User: The target is a type I restriction modification DNA specificity domain-containing protein from Bacillota.

Target sequence: MNITKSLTIAEENLLLQGISAFIKHFCILEQKYKRGLLSHLFSEKSTQRCTTKRYYFSEIAQRRSEKYDPSSGIEYPCVELENIEQESGKILATVPSIKQGSIKNIARPGDTLFGKLRPYLRKYAFAEQMMVCSSEIWTLIPSDVVLPKFLFYLTQTEQFLQVANISSGTKMPRAEWSNIEKAEFFIPDFSVQHKAVSLLERVDKKITYTDSVLIYLKGLKTGLMQKLFI

Starting binder: MSDKKESKPVKKFKKLLKELLKELKKLKKSNSKKNKKKFIKKYAKFVKKLTGFPSEDFLDPEFQEDVLEFFEDNKDPFIKFFEFIIKKL

Backbone model:
């Protein structure tokens, strides 16, 4: 599977540079669009003033305190931080929970997973099923004022992440719940929440559809790198 | 994977690259205001057709300059990359 048989080494290096730069640029464009939409949909101006209320985050969601003990013998999909793709909200893989030697957090359908370790990495996910996850991942229970998916997208906003990135100065910064729970967010009524979720899910589907281009380009990049270093 | 195994977004990507490559080569040959405007117009269309995302950002002169600078900094790598992909079409 040598897709570059007719190219010199210099041409292959130039091709690798072009593919790499384009992958970065395309990822930035997708991030810019989604982040812009999030900023717009969660802004005070967009949440309809007559039906919008301000809430402390502690009134919007709670951390699930349930722990999973692998000695229980019940197996669930386990999500580690490396299994969550940055930015996209996708779980790329899981490992069997029984093979994990440590106590894990439990996530139930409708929970938002939020990676508290180095929150600038933007690792978040939505639990569609029972699963377990690293202690470095908060499992957030939505309150009765938010749709579960509205909470999921709220944790992706710059407003939420600015609070999550407040740290007490460690080499491995972690989000502090004490800062998160006191932060205030504007929450519209459910009809507006449904519209926002619908738009964001449609955007996520379009991103997923076009990611075939990125997968294709990443495959070409990997093949070129292997050829150049063999 | 034969022709029918290439995903529709990848197939569309290859076809859209032909027009963009043409304008990038013109821009490399002459960095005129005319060629810059035409390249931005084609790139905005390329992004919109490939992703379905709105192209309103391309009305902003600051964003246009960021895009032009990016392509100027990478023009030879991009020309090589586009030519390679189109050859596979």
């Amino acid at each position: 599977m040598n897709i570059t048989k007719s190219l010199t080494i210099a041409e292959e290096n130039l091709l690798l540079q072009g593919i790499s730069a384009f992958i970065k640029h395309f990822c930035i464009l997708e991030q810019k669009y989604k982040r812009g939409l999030l900023s717009h949909l969660f802004s005070e101006k967009s949440t309809q003033r007559c039906t919008t209320k301000r809430y402390y985050f502690s009134e919007i969601a709670q951390r699930r305190s349930e722990k999973y003990d692998p000695s229980s013998g019940i197996e669930y999909p386990c999500v580690e931080l490396e299994n969550i793709e940055q930015e996209s909200g996708k779980i790329l893989a899981t490992v069997p929970s029984i093979k994990q030697g440590s106590i894990k957090n439990i996530a139930r359908p409708g929970d938002t997973l939020f990676g508290k370790l180095r929150p600038y990495l933007r690792k978040y996910a939505f639990a569609e099923q029972m699963m377990v996850c690293s202690s470095e991942i908060w499992t957030l229970i939505p309150s009765d004022v938010v749709l579960p998916k509205f909470l999921f997208y709220l944790t992706q906003t710059e407003q939420f992440l600015q609070v999550a990135n407040i740290s007490s100065g460690t080499k491995m910064p972690r989000a502090e719940w004490s800062n998160i729970e006191k932060a205030e967010f504007f929450i519209p009524d459910f009809s507006v929440q449904h519209k926002a979720v619908s738009l964001l899910e449609r955007v996520d589907k379009k991103i997923t559809y076009t990611d075939s281009v990125l997968i294709y380009l990443k495959g070409l990049k990997t093949g070129l790198m292997q050829k150049l270093f063999i | 994977m034969s022709d029918k195994k290439e995903s529709k977004p990848v197939k569309k990507f290859k076809k859209l690259l032909k027009e963009l490559l043409k304008e990038l080569k013109k821009l490399k040959k002459s960095n005129s205001k005319k060629n810059k405007k035409k390249f931005i117009k084609k790139y905005a269309k390329f992004v919109k057709k490939l992703t379905g995302f709105p192209s309103e950002d391309f009305l902003d002169p600051e964003f246009q300059e960021d895009v032009l600078e990016f392509f100027e900094d990478n023009k030879d790598p991009f020309i090589k990359f586009f030519e390679f992909i189109i050859k596979k079409l």

Advisor: All structures and binding changes here are computed predictions, not laboratory measurements.

User: The first design mutates the binder from S to T at position 7 and L to G at position 50. S7 grazes target S212, and L50 rests on target F26. What happens?

Advisor: The modelled interaction gets much weaker, so the starting binder remains the template. Neither new residue holds a contact, and binder V10 loses target Y216. Glycine leaves nothing to cover F26 and may loosen the second helix, though the two mutations cannot be separated.

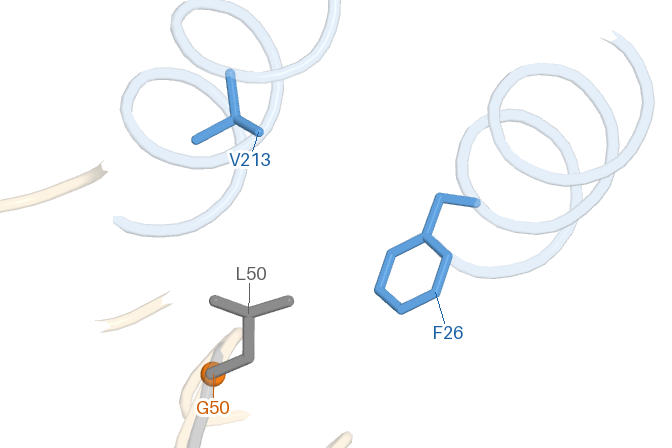
L to G at position 50 near target F26 and V213, with the old side chain gray, the new residue orange and the target blue. Here and below, any dashes link polar atoms that lie close in one sampled model; the text follows the consensus of the predictions, so the two can differ.

User: What about F to L at position 70 and F to Y at position 81? Both lie in the binder's third helix, F70 against target A21 and H25, and F81 against L15, G18, I19, F22 and L217.

Advisor: This scores far below the template, with no reliable binding pose. The surroundings of F81 are hydrophobic, so tyrosine's hydroxyl may be hard to accommodate.

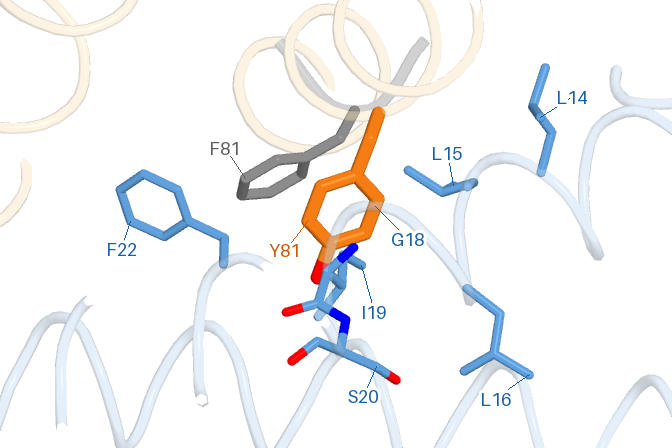
F to Y at position 81, laid onto the template's pose, near target L15, G18, I19 and F22.

User: Suppose K goes to V at position 80 and F to W at position 81. K80 lies along target L14 and L15 and forms a salt bridge with E11, while F81 fills that hydrophobic patch.

Advisor: The pair is expected to hurt badly, and the binder's placement becomes uncertain. Valine cannot form the salt bridge, and tryptophan may be too bulky for the patch.

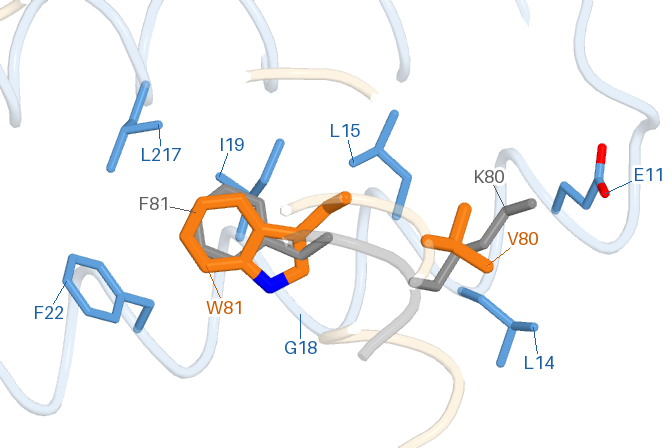
K to V at position 80 and F to W at position 81, near target E11, L15 and F22.

User: In the first helix, how about K to M at position 8 and F to M at position 13? K8 brushes target Y209, and F13 meets F22, V213 and L217.

Advisor: The modelled interaction gets weaker. Neither methionine keeps a steady contact, and neighboring P9 and V10 lose target Y209 and Y216, despite gains elsewhere. The rigid ring of F13 may seat this helix better than a flexible chain does.

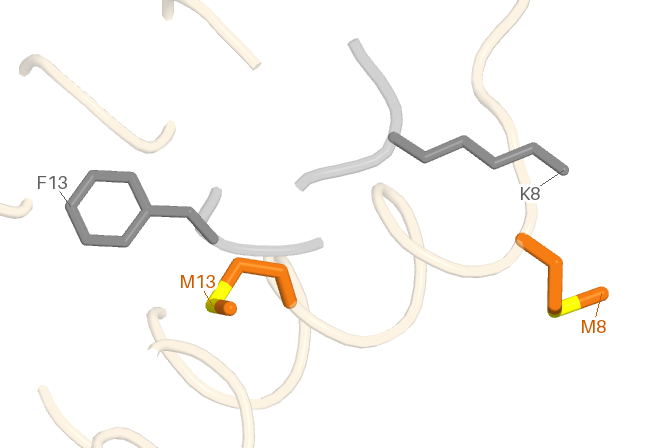
K to M at position 8 and F to M at position 13, with the old binder laid onto the new pose and no target residue close enough to draw.

User: Next come F to D at position 63, D to L at position 76 and F to L at position 82. F63 touches target L29 and K32, D76 skims L14, and F82 sits on F22.

Advisor: That design scores far below the template, and no dependable pose emerges. A charge against L29 and a smaller side chain against F22 are both plausible causes.

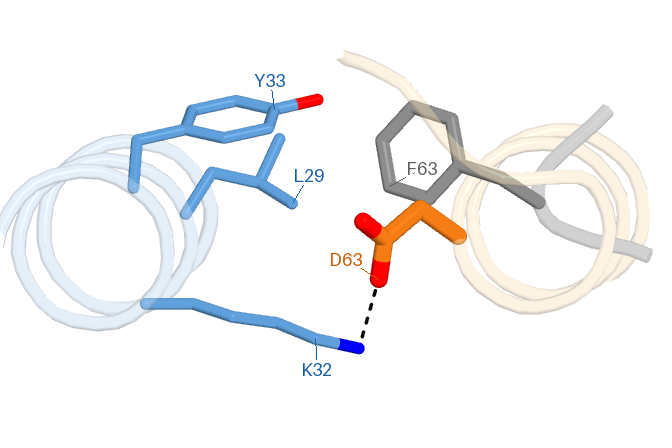
F to D at position 63, near target L29, K32 and Y33.

User: And F to Q at position 70 with F to Y at position 81? The old rings cover target A21 and H25 and the patch around I19, respectively.

Advisor: Predicted binding gets much weaker, with no trustworthy pose. Both designs containing Y81 behave this way, which casts suspicion on the hydroxyl, although both also replace F70.

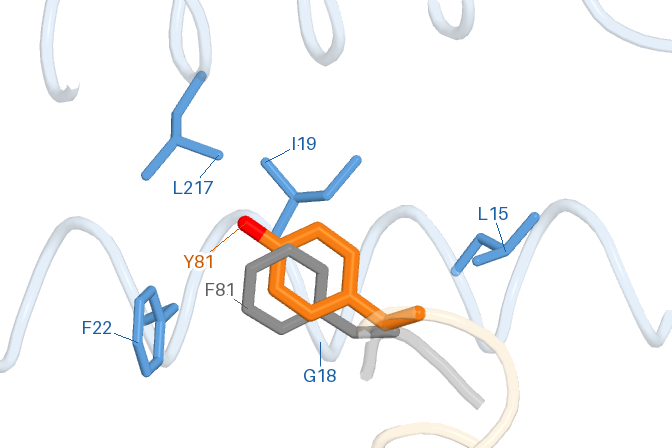
F to Y at position 81, near target L15, G18, I19, F22 and L217.

User: What of T to L at position 51 and F to I at position 58? T51, in the second helix, touches target F26. F58, in the following loop, has no lasting contact.

Advisor: The modelled interaction gets stronger, and this becomes the template. L51 reaches target L29 and T210, while I58 settles against L29, K32 and Y33. Binder D60 also gains a salt bridge with K32. The two aliphatic side chains probably bury more of this surface, though neither can be credited alone.

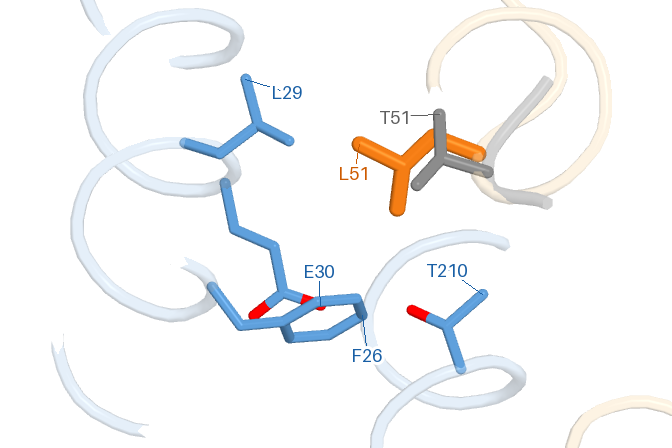
T to L at position 51, near target F26, L29, E30 and T210.

User: Now take P to H at position 9, F to N at position 70 and P to G at position 77. P9 touches target Y209, F70 touches A21 and H25, and P77 touches L14 and Q17.

Advisor: Together they score above the template and are carried forward. H9 lies against target K206 and Y209 and hydrogen bonds to T210. Nearby, binder K5 and E6 reach Y209, and E6 hydrogen bonds to S212. N70 keeps H25, while G77 makes only glancing contact. The new polar contacts may outweigh the packing that V10 and F13 lose. Since position 70 can evidently do without its ring here, Y81 looks more suspect.

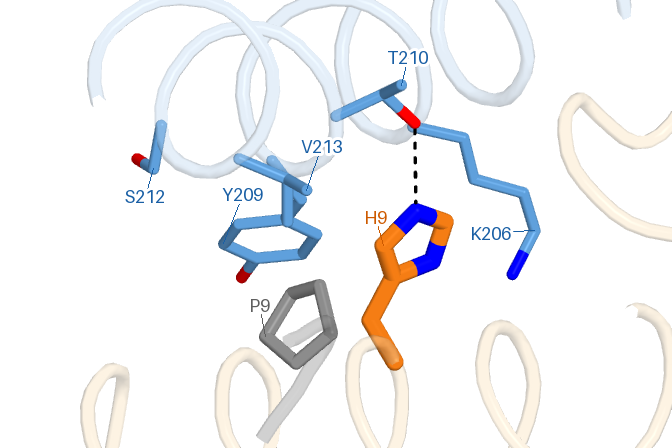
P to H at position 9, near target K206, Y209, T210 and S212.

User: How about F to V at position 39, F to Y at position 78 and F to V at position 81? F39 has no regular contact, F78 leans on target A21 and F22, and F81 occupies its patch.

Advisor: Predicted binding is about the same, so the template stays. V39 remains off the interface, Y78 adds a hydrogen bond to the backbone of target A21, and V81 keeps L15, G18 and I19 but loses F22 and L217. Gains and losses may cancel, and a smaller hydrophobic residue at 81 seems tolerable in this combination.

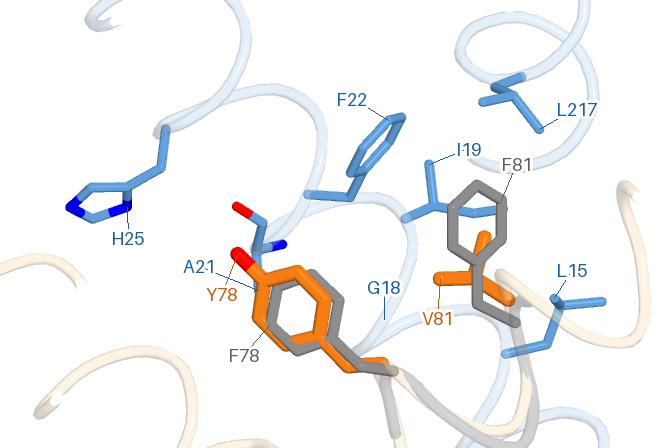
F to Y at position 78 and F to V at position 81, near target L15, I19, A21 and F22.

User: What if D goes to M at position 57 and F to Y at position 78? In this template, loop residue D57 has no stable contact, and F78 touches target A21 and F22.

Advisor: These mutations are expected to hurt. M57 reaches target G36, and Y78 hydrogen bonds to the backbone of A21 and F22. However, binder K5 and E6 lose their hold on Y209 and S212. The local contacts do not explain that distant loss.

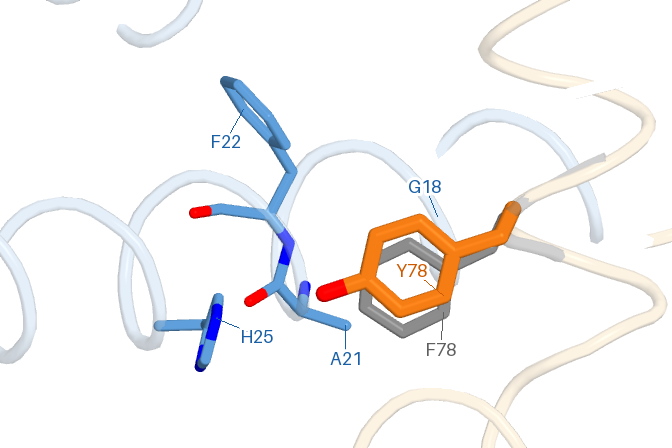
F to Y at position 78, near target G18, A21, F22 and H25.

User: Consider L to F at position 51 and F to L at position 63. L51 now sits against target E30 and I207, and F63 spans H25, I28, L29 and K32.

Advisor: The modelled interaction gets far weaker. F51 adds target F26 and T210, but L63 loses H25 and I28, and binder F46 loses F22. The larger ring at 51 may push the second helix out of place, or leucine may cover too little at 63.

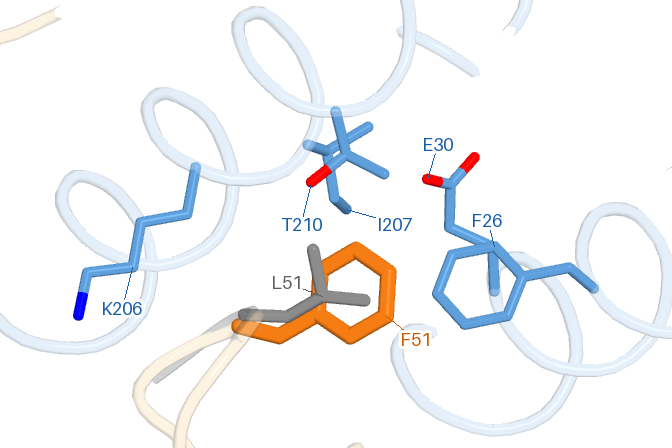
L to F at position 51, near target F26, E30, I207 and T210.

User: And L to I at position 51 with I to D at position 58? L51 touches target E30 and I207, while I58 now rests on Y33, G36 and L37.

Advisor: This scores well below the template, a large drop. I51 still packs, against target L29, E30 and T210, but D58 holds no contact, and the K5 and E6 contacts disappear. A charged side chain probably suits the nonpolar surface around L37 poorly, though isoleucine could contribute too.

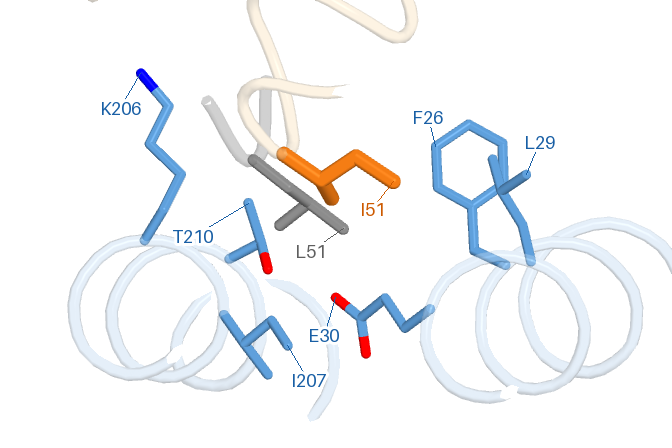
L to I at position 51, near target L29, E30, I207 and T210.

User: What about K to A at position 49, F to Y at position 78 and K to V at position 80? K49 has no steady partner, F78 touches target A21 and F22, and K80 touches L7, L14 and L15 while pairing with E11.

Advisor: Predicted binding weakens. A49 stays off the interface and Y78 makes its backbone hydrogen bonds, but V80 keeps only target L14 and L15. Losing lysine's reach and salt bridge is a likely cost, and binder K5 and E6 also let go.

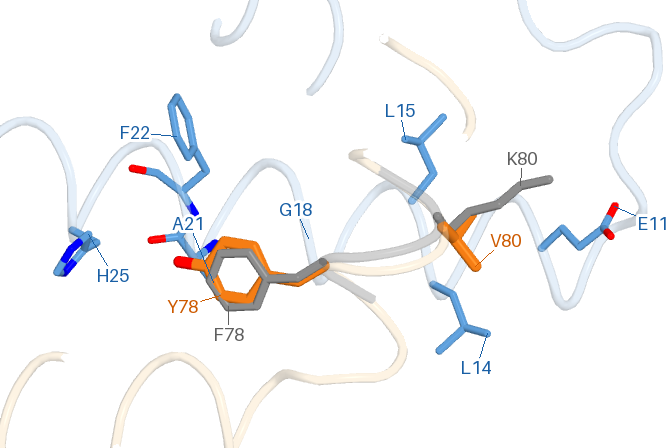
F to Y at position 78 and K to V at position 80, near target E11, L15, A21 and F22.

User: Suppose those mutations at 78 and 80 come with F to I at position 53 instead. Loop residue F53 nestles among target Y33, K34, L37 and V203.

Advisor: The design scores below the template. I53 touches only target L29 and Y33, V80 again lacks the E11 salt bridge, and Y78 bonds to the A21 backbone. Isoleucine may be too short to reach V203, but the shared mutations could account for the decline.

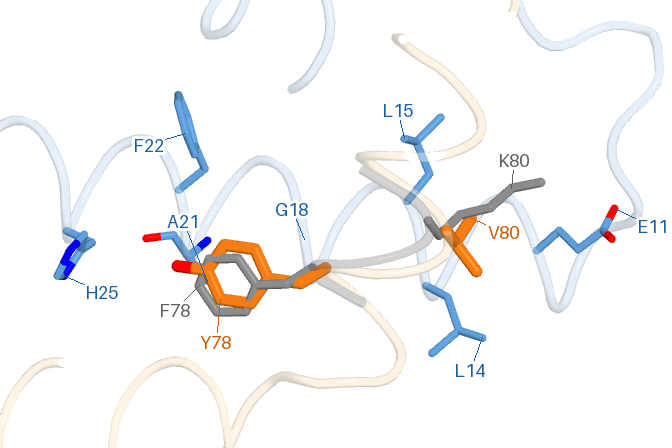
F to Y at position 78 and K to V at position 80, near target E11, L14, A21 and F22.

User: How do F to W at position 53 and D to N at position 66 fare? F53 has those same four partners, and D66 just grazes target H25.

Advisor: They are expected to hurt a great deal. W53 keeps target Y33 but trades K34, L37 and V203 for L29 and E30, and N66 has no lasting contact. Tryptophan may not fit where phenylalanine does. As in several other designs, binder K5 and E6 lose their contacts.

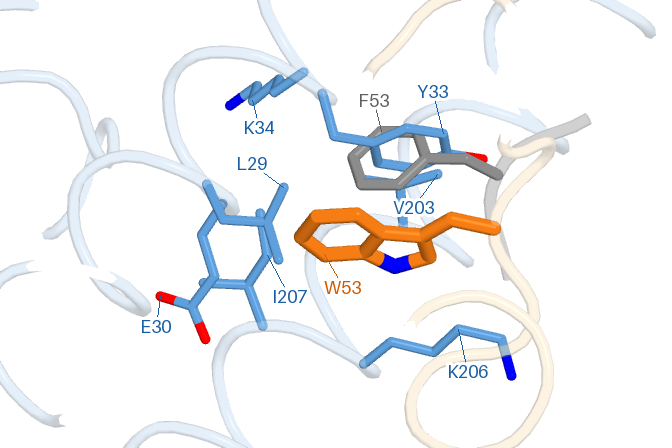
F to W at position 53, near target L29, E30, Y33, K34 and V203.

User: What about N to Y at position 74, F to Y at position 78 and F to L at position 81? N74 hydrogen bonds to target Q17 and touches A21, F78 meets A21 and F22, and F81 fills its patch.

Advisor: The modelled interaction gets weaker. Y74 keeps the packing but loses the hydrogen bond, Y78 bonds to the A21 backbone, and L81 loses target L217. Binder H9 also loses its bond to T210. Since Y78 and a smaller residue at 81 were tolerated together earlier, the lost hydrogen bonds may matter more.

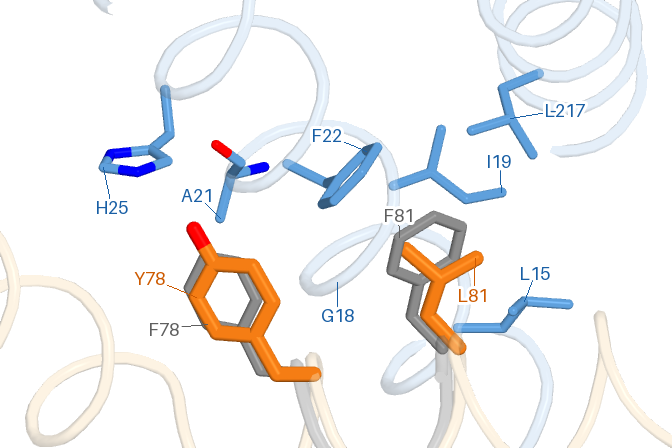
F to Y at position 78 and F to L at position 81, near target L15, A21, F22 and L217.

User: Which design is best overall?

Advisor: The template carrying H9, L51, I58, N70 and G77 scores far above the starting binder, with a confidently predicted interface.

Final sequence: MSDKKESKHVKKFKKLLKELLKELKKLKKSNSKKNKKKFIKKYAKFVKKLLGFPSEDILDPEFQEDVLENFEDNKDGFIKFFEFIIKKL

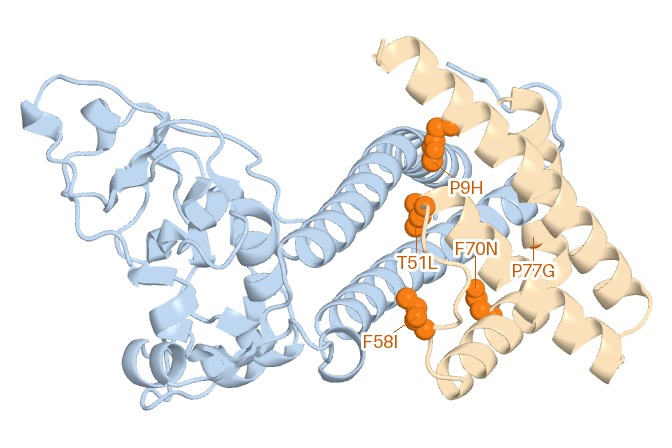
The final complex, with the target pale blue, the binder pale orange and the mutated side chains as orange spheres.

User: What does this target want from a binder?

Advisor: The predictions favor broad hydrophobic coverage with polar contacts at its edges, although every design changes several positions, so individual roles are inferred. Binder F13, F46, F78, F81 and F82 surround target F22, L50 covers F26, and F63 spans H25 to K32. Further along, the predictions favor leucine at 51, phenylalanine at 53 and isoleucine at 58, the last two against Y33 and L37.

At the edges, they favor H9 bonding to target T210, E6 to S212 and N74 to Q17, with K80 pairing with E11. Position 70 accepts a smaller polar residue.

They disfavor designs with aspartate at 58 or 63, glycine at 50, valine at 80, or larger rings at 51, 53 and 81. Tyrosine at 78 adds a hydrogen bond, yet no design containing it scores above its template.